# Sequence changes in a nanobody modelled against a Lactobacillus thioredoxin

The target was a thiol reductase thioredoxin from Lactobacillus, possibly one domain of a longer protein. Thioredoxins are small enzymes that reduce disulfide bonds in other proteins through a pair of active-site cysteines.

Target sequence: MNAKKADHLFTKKDRKDRYLYIGRPTCYYCRQYSPVLKDFSKLIKHKLYYLDVSASSKNDSYAFDVLQIPGTPTVMRINNGDVANAWVGGGKSASELYSFLKNN

The binder was a nanobody of 117 residues, numbered sequentially along the chain rather than by an antibody scheme.

Starting binder sequence: QVQLQESGGGLVQPGGSLRLSCAASGSISSNDVVGWYRQAPGKQREPVAISYSEDEIYYAEPVKGRFTISRDNAQNKVYLQMNSLKPEDTAVYYCWLFSLSLSKFSWGQGTQVTVSS

Computed backbone of the complex, before any changes:
């Protein structure tokens, strides 16, 4: 998805959880985390949205300048227009990631 | 938005130690996520250590057993103790924080660590 579509996730005020993965294909830690994110997408029973920061300068500036993430990989739970929780750096299993992101 | 300021970087010999500090301008709660990233010249940022809560901590593989993240929520500080330093640890180290109450990330300007061979 692009930055415009990612920003649209924050306009939703329906109090439903949405999950955004921010990464890039050349990121070592992103590649290592990819199998976990596939399993995670099955656990959330929703679409896991993906913002590729390498796809355009607009995607890069949205992630790092607007959302101010510290780096990739980052997975966010978005609810009611806000970042309700976030996980940075990888390392958790799919079930651990799900439990962490839900516990806010 | 919380503002972060790193300190404690410098030049150190291989095998030496450094302690990095990160001062936050606002409160750090026990549920806030704090961490350190590093970036060497010409390389991408990589995670170093992440405290998901006071007791749930992740370390990147290259630093396991050598680096320790800690926090002092009463003083709004985060620390990175770096032992057994190697030339490959040379990088700019960035502190970052995800504030659950503000639903926002913050990160600092970085501090240079140089390990001479």
């Amino acid at each position: 998805m692009n930055a415009k579509k990612a920003d649209h996730l924050f306009t939703k005020k329906d109090r439903k959880d949405r999950y955004l993965y921010i990464g890039r294909p050349t990121c070592y830690y992103c590649r290592q985390y990819s199998p976990v994110l596939k399993d995670f997408s099955k656990l959330i029973k929703h679409k896991l949205y993906y913002l590729d920061v390498s796809a355009s300068s607009k995607n890069d500036s949205y992630a790092f300048d607007v959302l101010q993430i510290p780096g990739t990989p980052t997975v966010m739970r978005i609810n009611n227009g806000d970042v309700a929780n976030a996980w940075v750096g990888g390392g958790k299993s799919a079930s651990e990631l799900y439990s962490f992101l839900k516990n806010n | 938005q919380v503002q972060l300021q790193e300190s404690g970087g410098g030049l150190v010999q291989p095998g030496g130690s450094l302690r990095l500090s990160c001062a936050a301008s606002g409160s750090i709660s026990s549920n806030d996520v704090v961490g350190w990233y590093r970036q060497a010249p010409g390389k991408q940022r990589e995670p170093v250590a992440i405290s998901y809560s006071e007791d749930e901590i992740y370390y990147a593989e290259p630093v396991k057993g050598r680096f320790t993240i800690s926090r002092d929520n009463a003083q709004n500080k985060v620390y990175l103790q770096m032992n057994s330093l190697k030339p490959e640890d040379t990088a700019v180290y960035y502190c970052w924080l995800f504030s659950l109450s503000l639903s926002k990330f913050s990160w600092g300007q970085g501090t240079q660590v140089t390990v001479s061979s």

The modelled site was largely hydrophobic with a polar rim. Target strand residues V83, N85, A86, W87 and V88 ran through it, flanked by the loop residues Q68, I69 and P70, the helix residue F100 and the charged K92. In the starting design, binder F105 sat at the centre against Q68, I69, P70, M76, A86 and V88. Binder W96 covered P70 and V88, F98 lay on V83, N85 and A86, Y52 reached W87 and F100, and E56 formed a salt bridge with K92. All structures and outcomes here were computed, not measured: each verdict on binding is a prediction derived from a modelled interface.

1. The mutant carried Y to H at position 52 (CDR2) and S to G at position 103 (CDR3). It ranked level with the best design so far, here the starting design, which was kept. Y52 had packed on target W87 and F100 and hydrogen-bonded to the backbone of V88; H52 kept the packing but lost the hydrogen bond. G103 lost the side-chain hydrogen bond that S103 had made to the backbone of V83. The contacts did not explain why these losses cost so little.

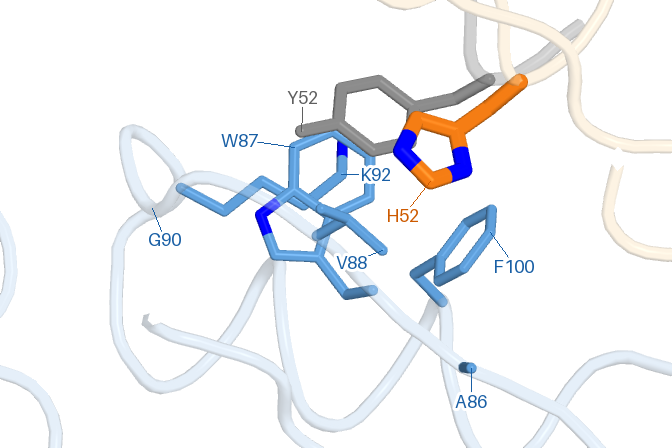
Close-up of Y to H at position 52, with the old side chain gray, the new one orange and target residues including W87, V88 and F100 blue. These views use one predicted model apiece and draw its polar contacts as dashes; only those that persist from model to model count as bonds in the text.

2. The mutant combined Y to F at position 52, Y to D at position 58 (CDR2) and F to W at position 98 (CDR3). It ranked worse than the best design so far, which stayed unchanged. Y58 had only grazed target Y29 and G89, whereas F98 had packed on V83, N85 and A86. The model gave no dependable placement for the new side chains, so the loss could not be assigned to any one of them. F52 did lack the hydroxyl that tyrosine can use for hydrogen bonding, a possible contribution.

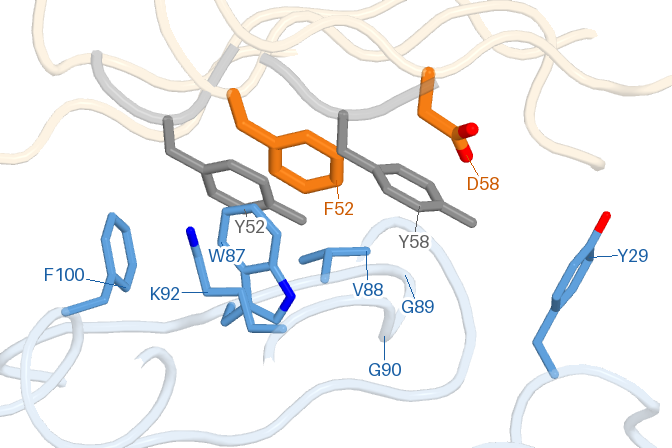
Close-up of Y to F at position 52 and Y to D at position 58, with target residues including Y29, W87, V88 and F100.

3. The mutant paired Y to H at position 52 with W to H at position 96 (CDR3). Its predicted binding was weaker, and the best design so far was retained. W96 had covered target P70 and V88 with a large aromatic surface. Histidine is smaller and more polar, which may have weakened that cover, but the modelled pose was too uncertain to show it.

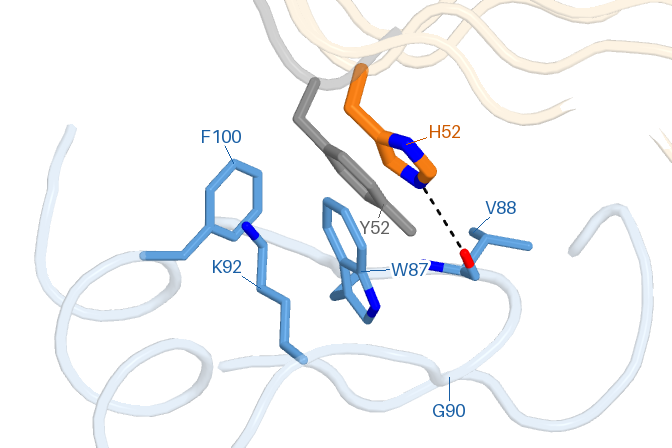
Close-up of Y to H at position 52, with target residues including W87, V88 and F100.

4. The mutant carried V to I at position 33 (CDR1) and Y to V at position 52. It outperformed the best design so far in silico, and both mutations were carried forward. V33 had made only slight contact with target F100, while I33 packed on it. V52 gave up the hydrogen bond to V88 but still packed on W87 and F100, and binder I50 and Y58 now packed on W87 as well. Added hydrophobic contact probably helped, though the two mutations were not separated.

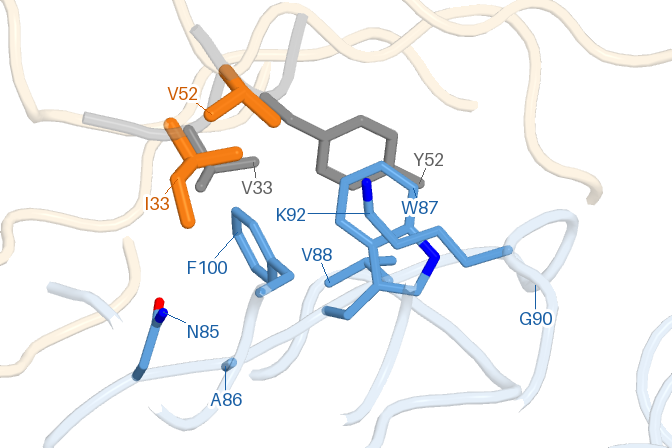
Close-up of Y to V at position 52 and V to I at position 33, with target residues including W87, V88 and F100.

5. The mutant had one mutation, W to H at position 96. It ranked far worse, and W96 was kept. The tryptophan had packed on target P70 and V88, and no reliable pose was obtained for its replacement. With V52 nearby in CDR2, the loss of hydrophobic surface was a plausible cost, but the contacts could not confirm it.

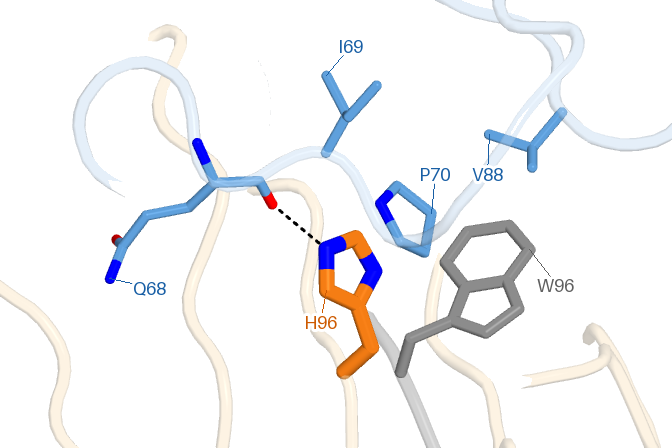
Close-up of W to H at position 96, with target residues Q68, I69, P70 and V88.

6. The mutant had S to G at position 103 as its only change. The calculation separated it from the best design so far by next to nothing, and S103 stayed. The serine had packed on target D82 and hydrogen-bonded to the backbone of V83; the glycine made only marginal contact with V83. The serine side chain therefore seemed to contribute little to predicted affinity in this background.

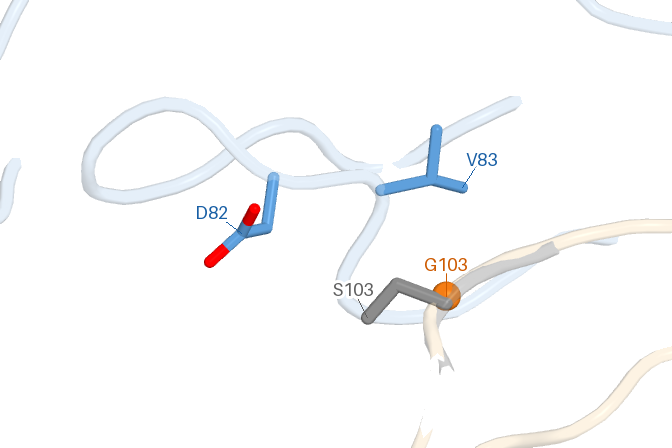
Close-up of S to G at position 103, with target residues D82 and V83.

7. The mutant carried L to K at position 100 (CDR3). Predicted affinity increased, and K100 became part of the best design so far. L100 had packed on target N85, while K100 only brushed N85 and N104. The gain thus did not come from more contact; a charged side chain may simply have suited these polar asparagines better than a greasy one.

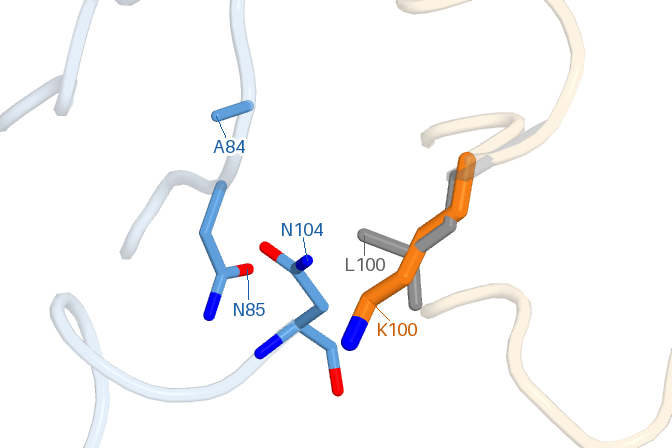
Close-up of L to K at position 100, with target residues A84, N85 and N104.

8. The mutant replaced K with I at position 100. It was disfavored by the calculation, and K100 remained. I100 lay lightly against target A84, N85 and N104, a slightly wider set of neighbours than the lysine had touched. As with L100, a hydrophobic side chain appeared poorly matched to the asparagines.

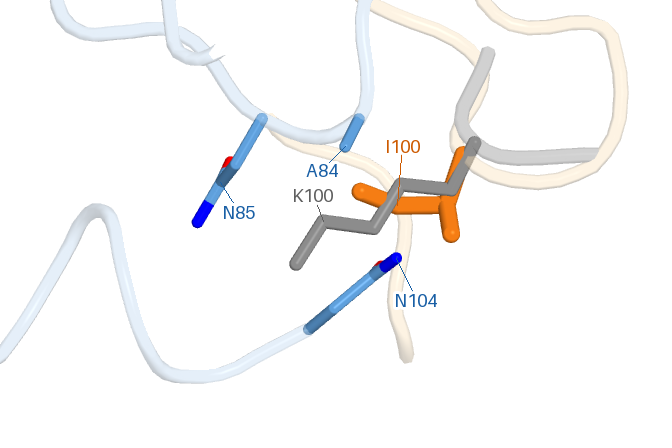
Close-up of K to I at position 100, with target residues A84, N85 and N104.

9. The mutant combined V to H at position 52, W to H at position 96 and S to G at position 103. It ranked better than the best design so far, and all three mutations were carried forward. H52 kept its packing on target W87 and gained a hydrogen bond to the backbone of V88. H96 still packed on P70 and now hydrogen-bonded to the backbone of Q68, while G103 formed a backbone-to-backbone hydrogen bond with V83. Binder K100 also gained a hydrogen bond to N85, although I33 lost its packing on F100 and Y37 its packing on G71 and V88. The new polar contacts may have outweighed the lost hydrophobic ones. H96 had fared badly without these partners, so its value appeared to depend on context.

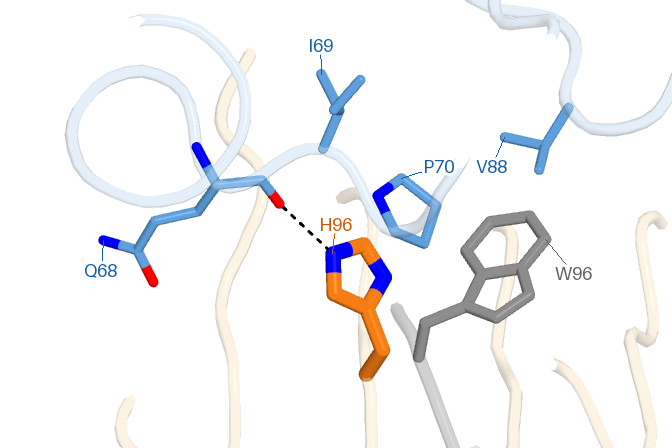
Close-up of W to H at position 96, with target residues Q68, I69, P70 and V88.

10. The mutant carried H to Y at position 52, H to L at position 96 and G to I at position 103. Predicted binding was far weaker, and the three earlier residues were kept. Leucine cannot make the side-chain hydrogen bond that H96 had made to target Q68, and isoleucine is much bulkier than glycine beside V83. Either could have contributed, but no trustworthy pose was available to decide.

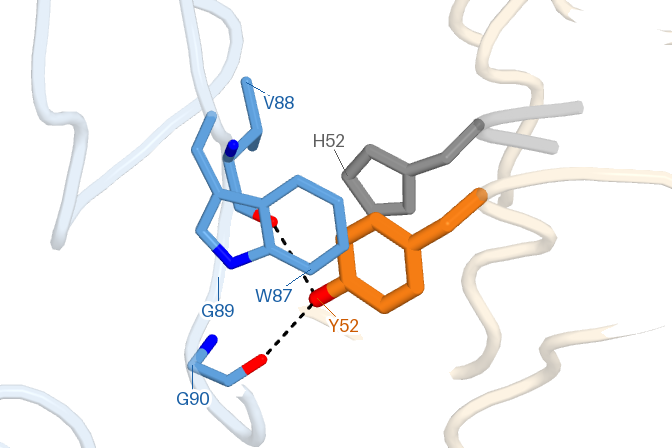
Close-up of H to Y at position 52, with target residues W87, V88, G89 and G90.

11. The mutant paired H to F at position 52 with F to L at position 105 (CDR3). It underperformed the best design so far by a large margin and was not adopted. F52 still packed on target W87 but lost the hydrogen bond to V88. L105 kept only Q68 and V83, whereas F105 had also covered I69, P70, M76 and A86. The smaller, non-aromatic side chain probably left much of this hydrophobic surface uncovered, though F52 may have shared in the loss.

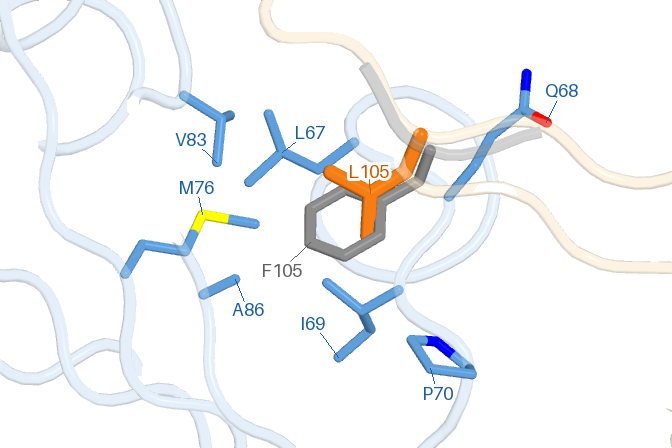
Close-up of F to L at position 105, with target residues including Q68, I69, P70, M76 and A86.

12. The mutant again tested K to I at position 100, now beside H52, H96 and G103. It ranked worse, and K100 was retained. The lysine's hydrogen bond to target N85 disappeared, and I100 packed on N104 instead. The backbone hydrogen bond between binder G103 and V83 was lost too. Isoleucine cannot replace the lysine's polar contact, a likely reason for the decline.

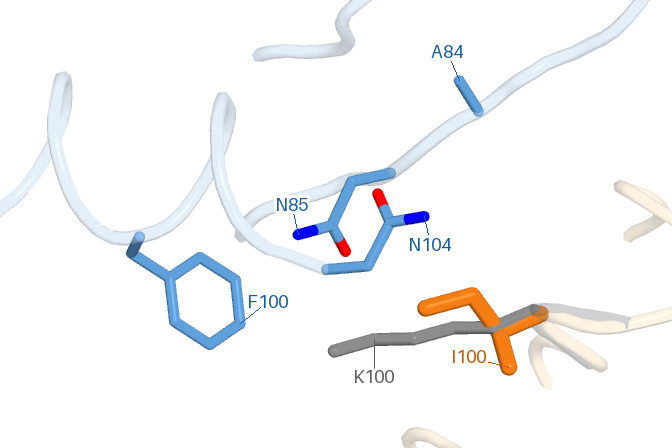
Close-up of K to I at position 100, with target residues A84, N85, F100 and N104.

13. The mutant carried Y to A at position 58 and G to E at position 103. Predicted affinity decreased, and neither mutation was kept. A58 lost the faint contact with target Y29. E103 packed on D82 and V83 but placed its negative charge near that of D82, and the backbone hydrogen bond to V83 was gone. Binder W107 also lost its backbone hydrogen bond to Q68, while H52 gained packing on V88. Charge repulsion at D82 was a reasonable suspect, not an isolated cause.

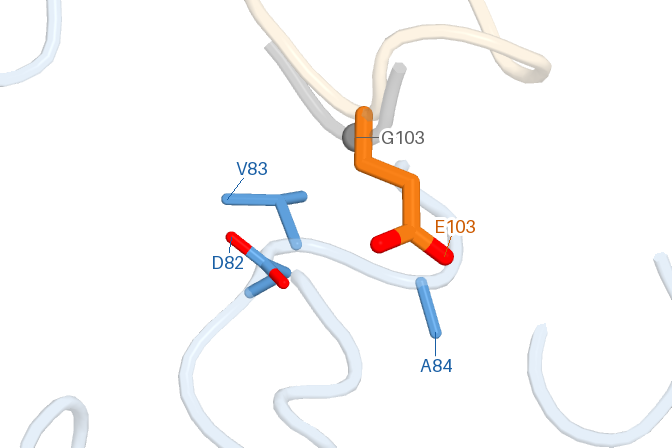
Close-up of G to E at position 103, with target residues D82, V83 and A84.

14. The mutant combined E to R at position 56 (CDR2), Y to R at position 58 and G to S at position 103. It ranked far worse, leaving the best design so far in place. E56 had formed a salt bridge with target K92; R56 instead set one positive charge near another. R58 gained a hydrogen bond to the backbone of G90, and S103 made one to the backbone of V83, yet neither rescued the design. The reversed charge at position 56 probably hurt, although the three mutations were tested only together.

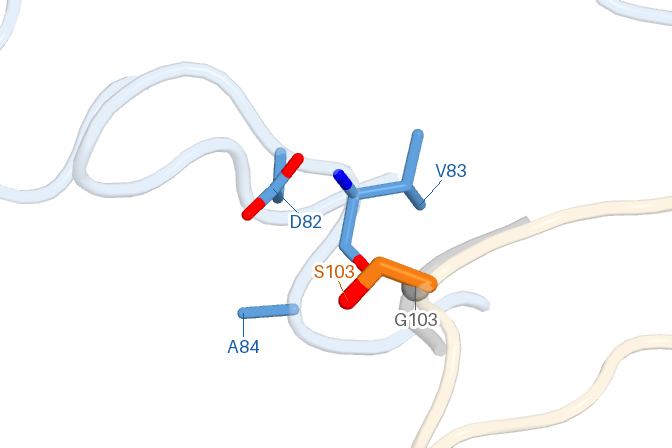
Close-up of G to S at position 103, with target residues D82, V83 and A84.

15. The mutant had F to L at position 98 alone. It was favored by the calculation, and L98 was carried forward. The leucine kept the packing on target V83 and N85 but lost A86. Elsewhere, binder I50 gained packing on V88, and H52 on V88 and F100, while F105 lost P70. The smaller side chain may have let CDR2 settle more closely.

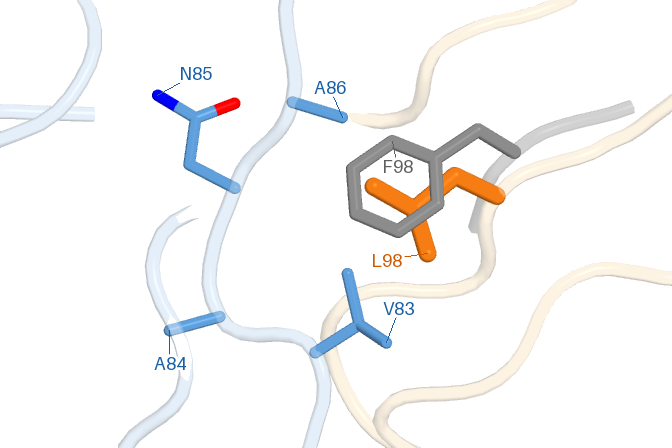
Close-up of F to L at position 98, with target residues V83, A84, N85 and A86.

16. The mutant replaced L with P at position 98. It ranked far worse, and L98 stayed. Leucine had packed on target V83 and N85; no dependable pose was found for the proline. Proline's rigid ring restricts the backbone, which may have disturbed the loop.

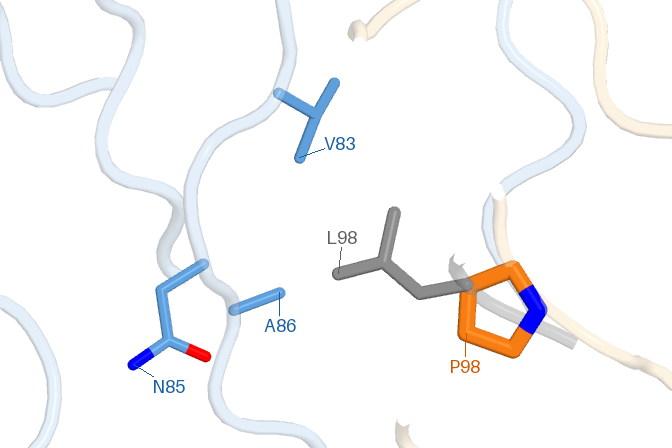
Close-up of L to P at position 98, laid onto the pose of the earlier design, with target residues V83, N85 and A86.

The overall best was therefore the mutant with L98, which differed from the starting design by V33I, Y52H, W96H, F98L, L100K and S103G. It ranked far better than the start, with a confidently modelled interface.

Final binder sequence: QVQLQESGGGLVQPGGSLRLSCAASGSISSNDIVGWYRQAPGKQREPVAISHSEDEIYYAEPVKGRFTISRDNAQNKVYLQMNSLKPEDTAVYYCHLLSKSLGKFSWGQGTQVTVSS

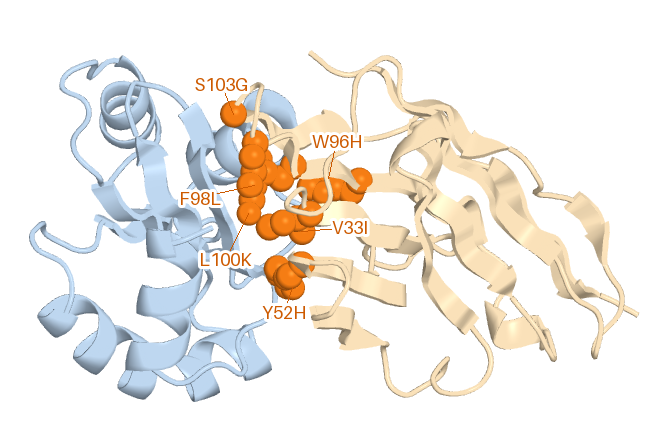
The whole final complex, with the target pale blue, the binder pale orange and the side chains that differ from the start shown as orange spheres.

For this target, the predictions favored a hydrophobic centre bordered by well-placed polar groups. Position 105 carried the centre, where a large aromatic side chain covered L67, Q68, I69, M76, V83 and A86; leucine there was disfavored, though only tested alongside F52. Position 98 favored a mid-sized, flexible hydrophobic residue over phenylalanine, and strongly disfavored proline. Position 100, facing N85 and N104, favored lysine over leucine or isoleucine.

At position 52, histidine could both pack on W87 and hydrogen-bond to V88, but valine had also served well, and no change there was tested alone. Position 96 depended on its surroundings: histidine failed alone, yet belonged to the best design, where it contacted Q68 and P70. At position 103, glycine matched serine when tested alone and later paired with the V83 backbone; bulky or acidic replacements appeared only in mutants that ranked worse. An acidic residue at position 56 suited K92, and the predictions gave reason to avoid a positive charge there, with the caution that this reversal was never isolated.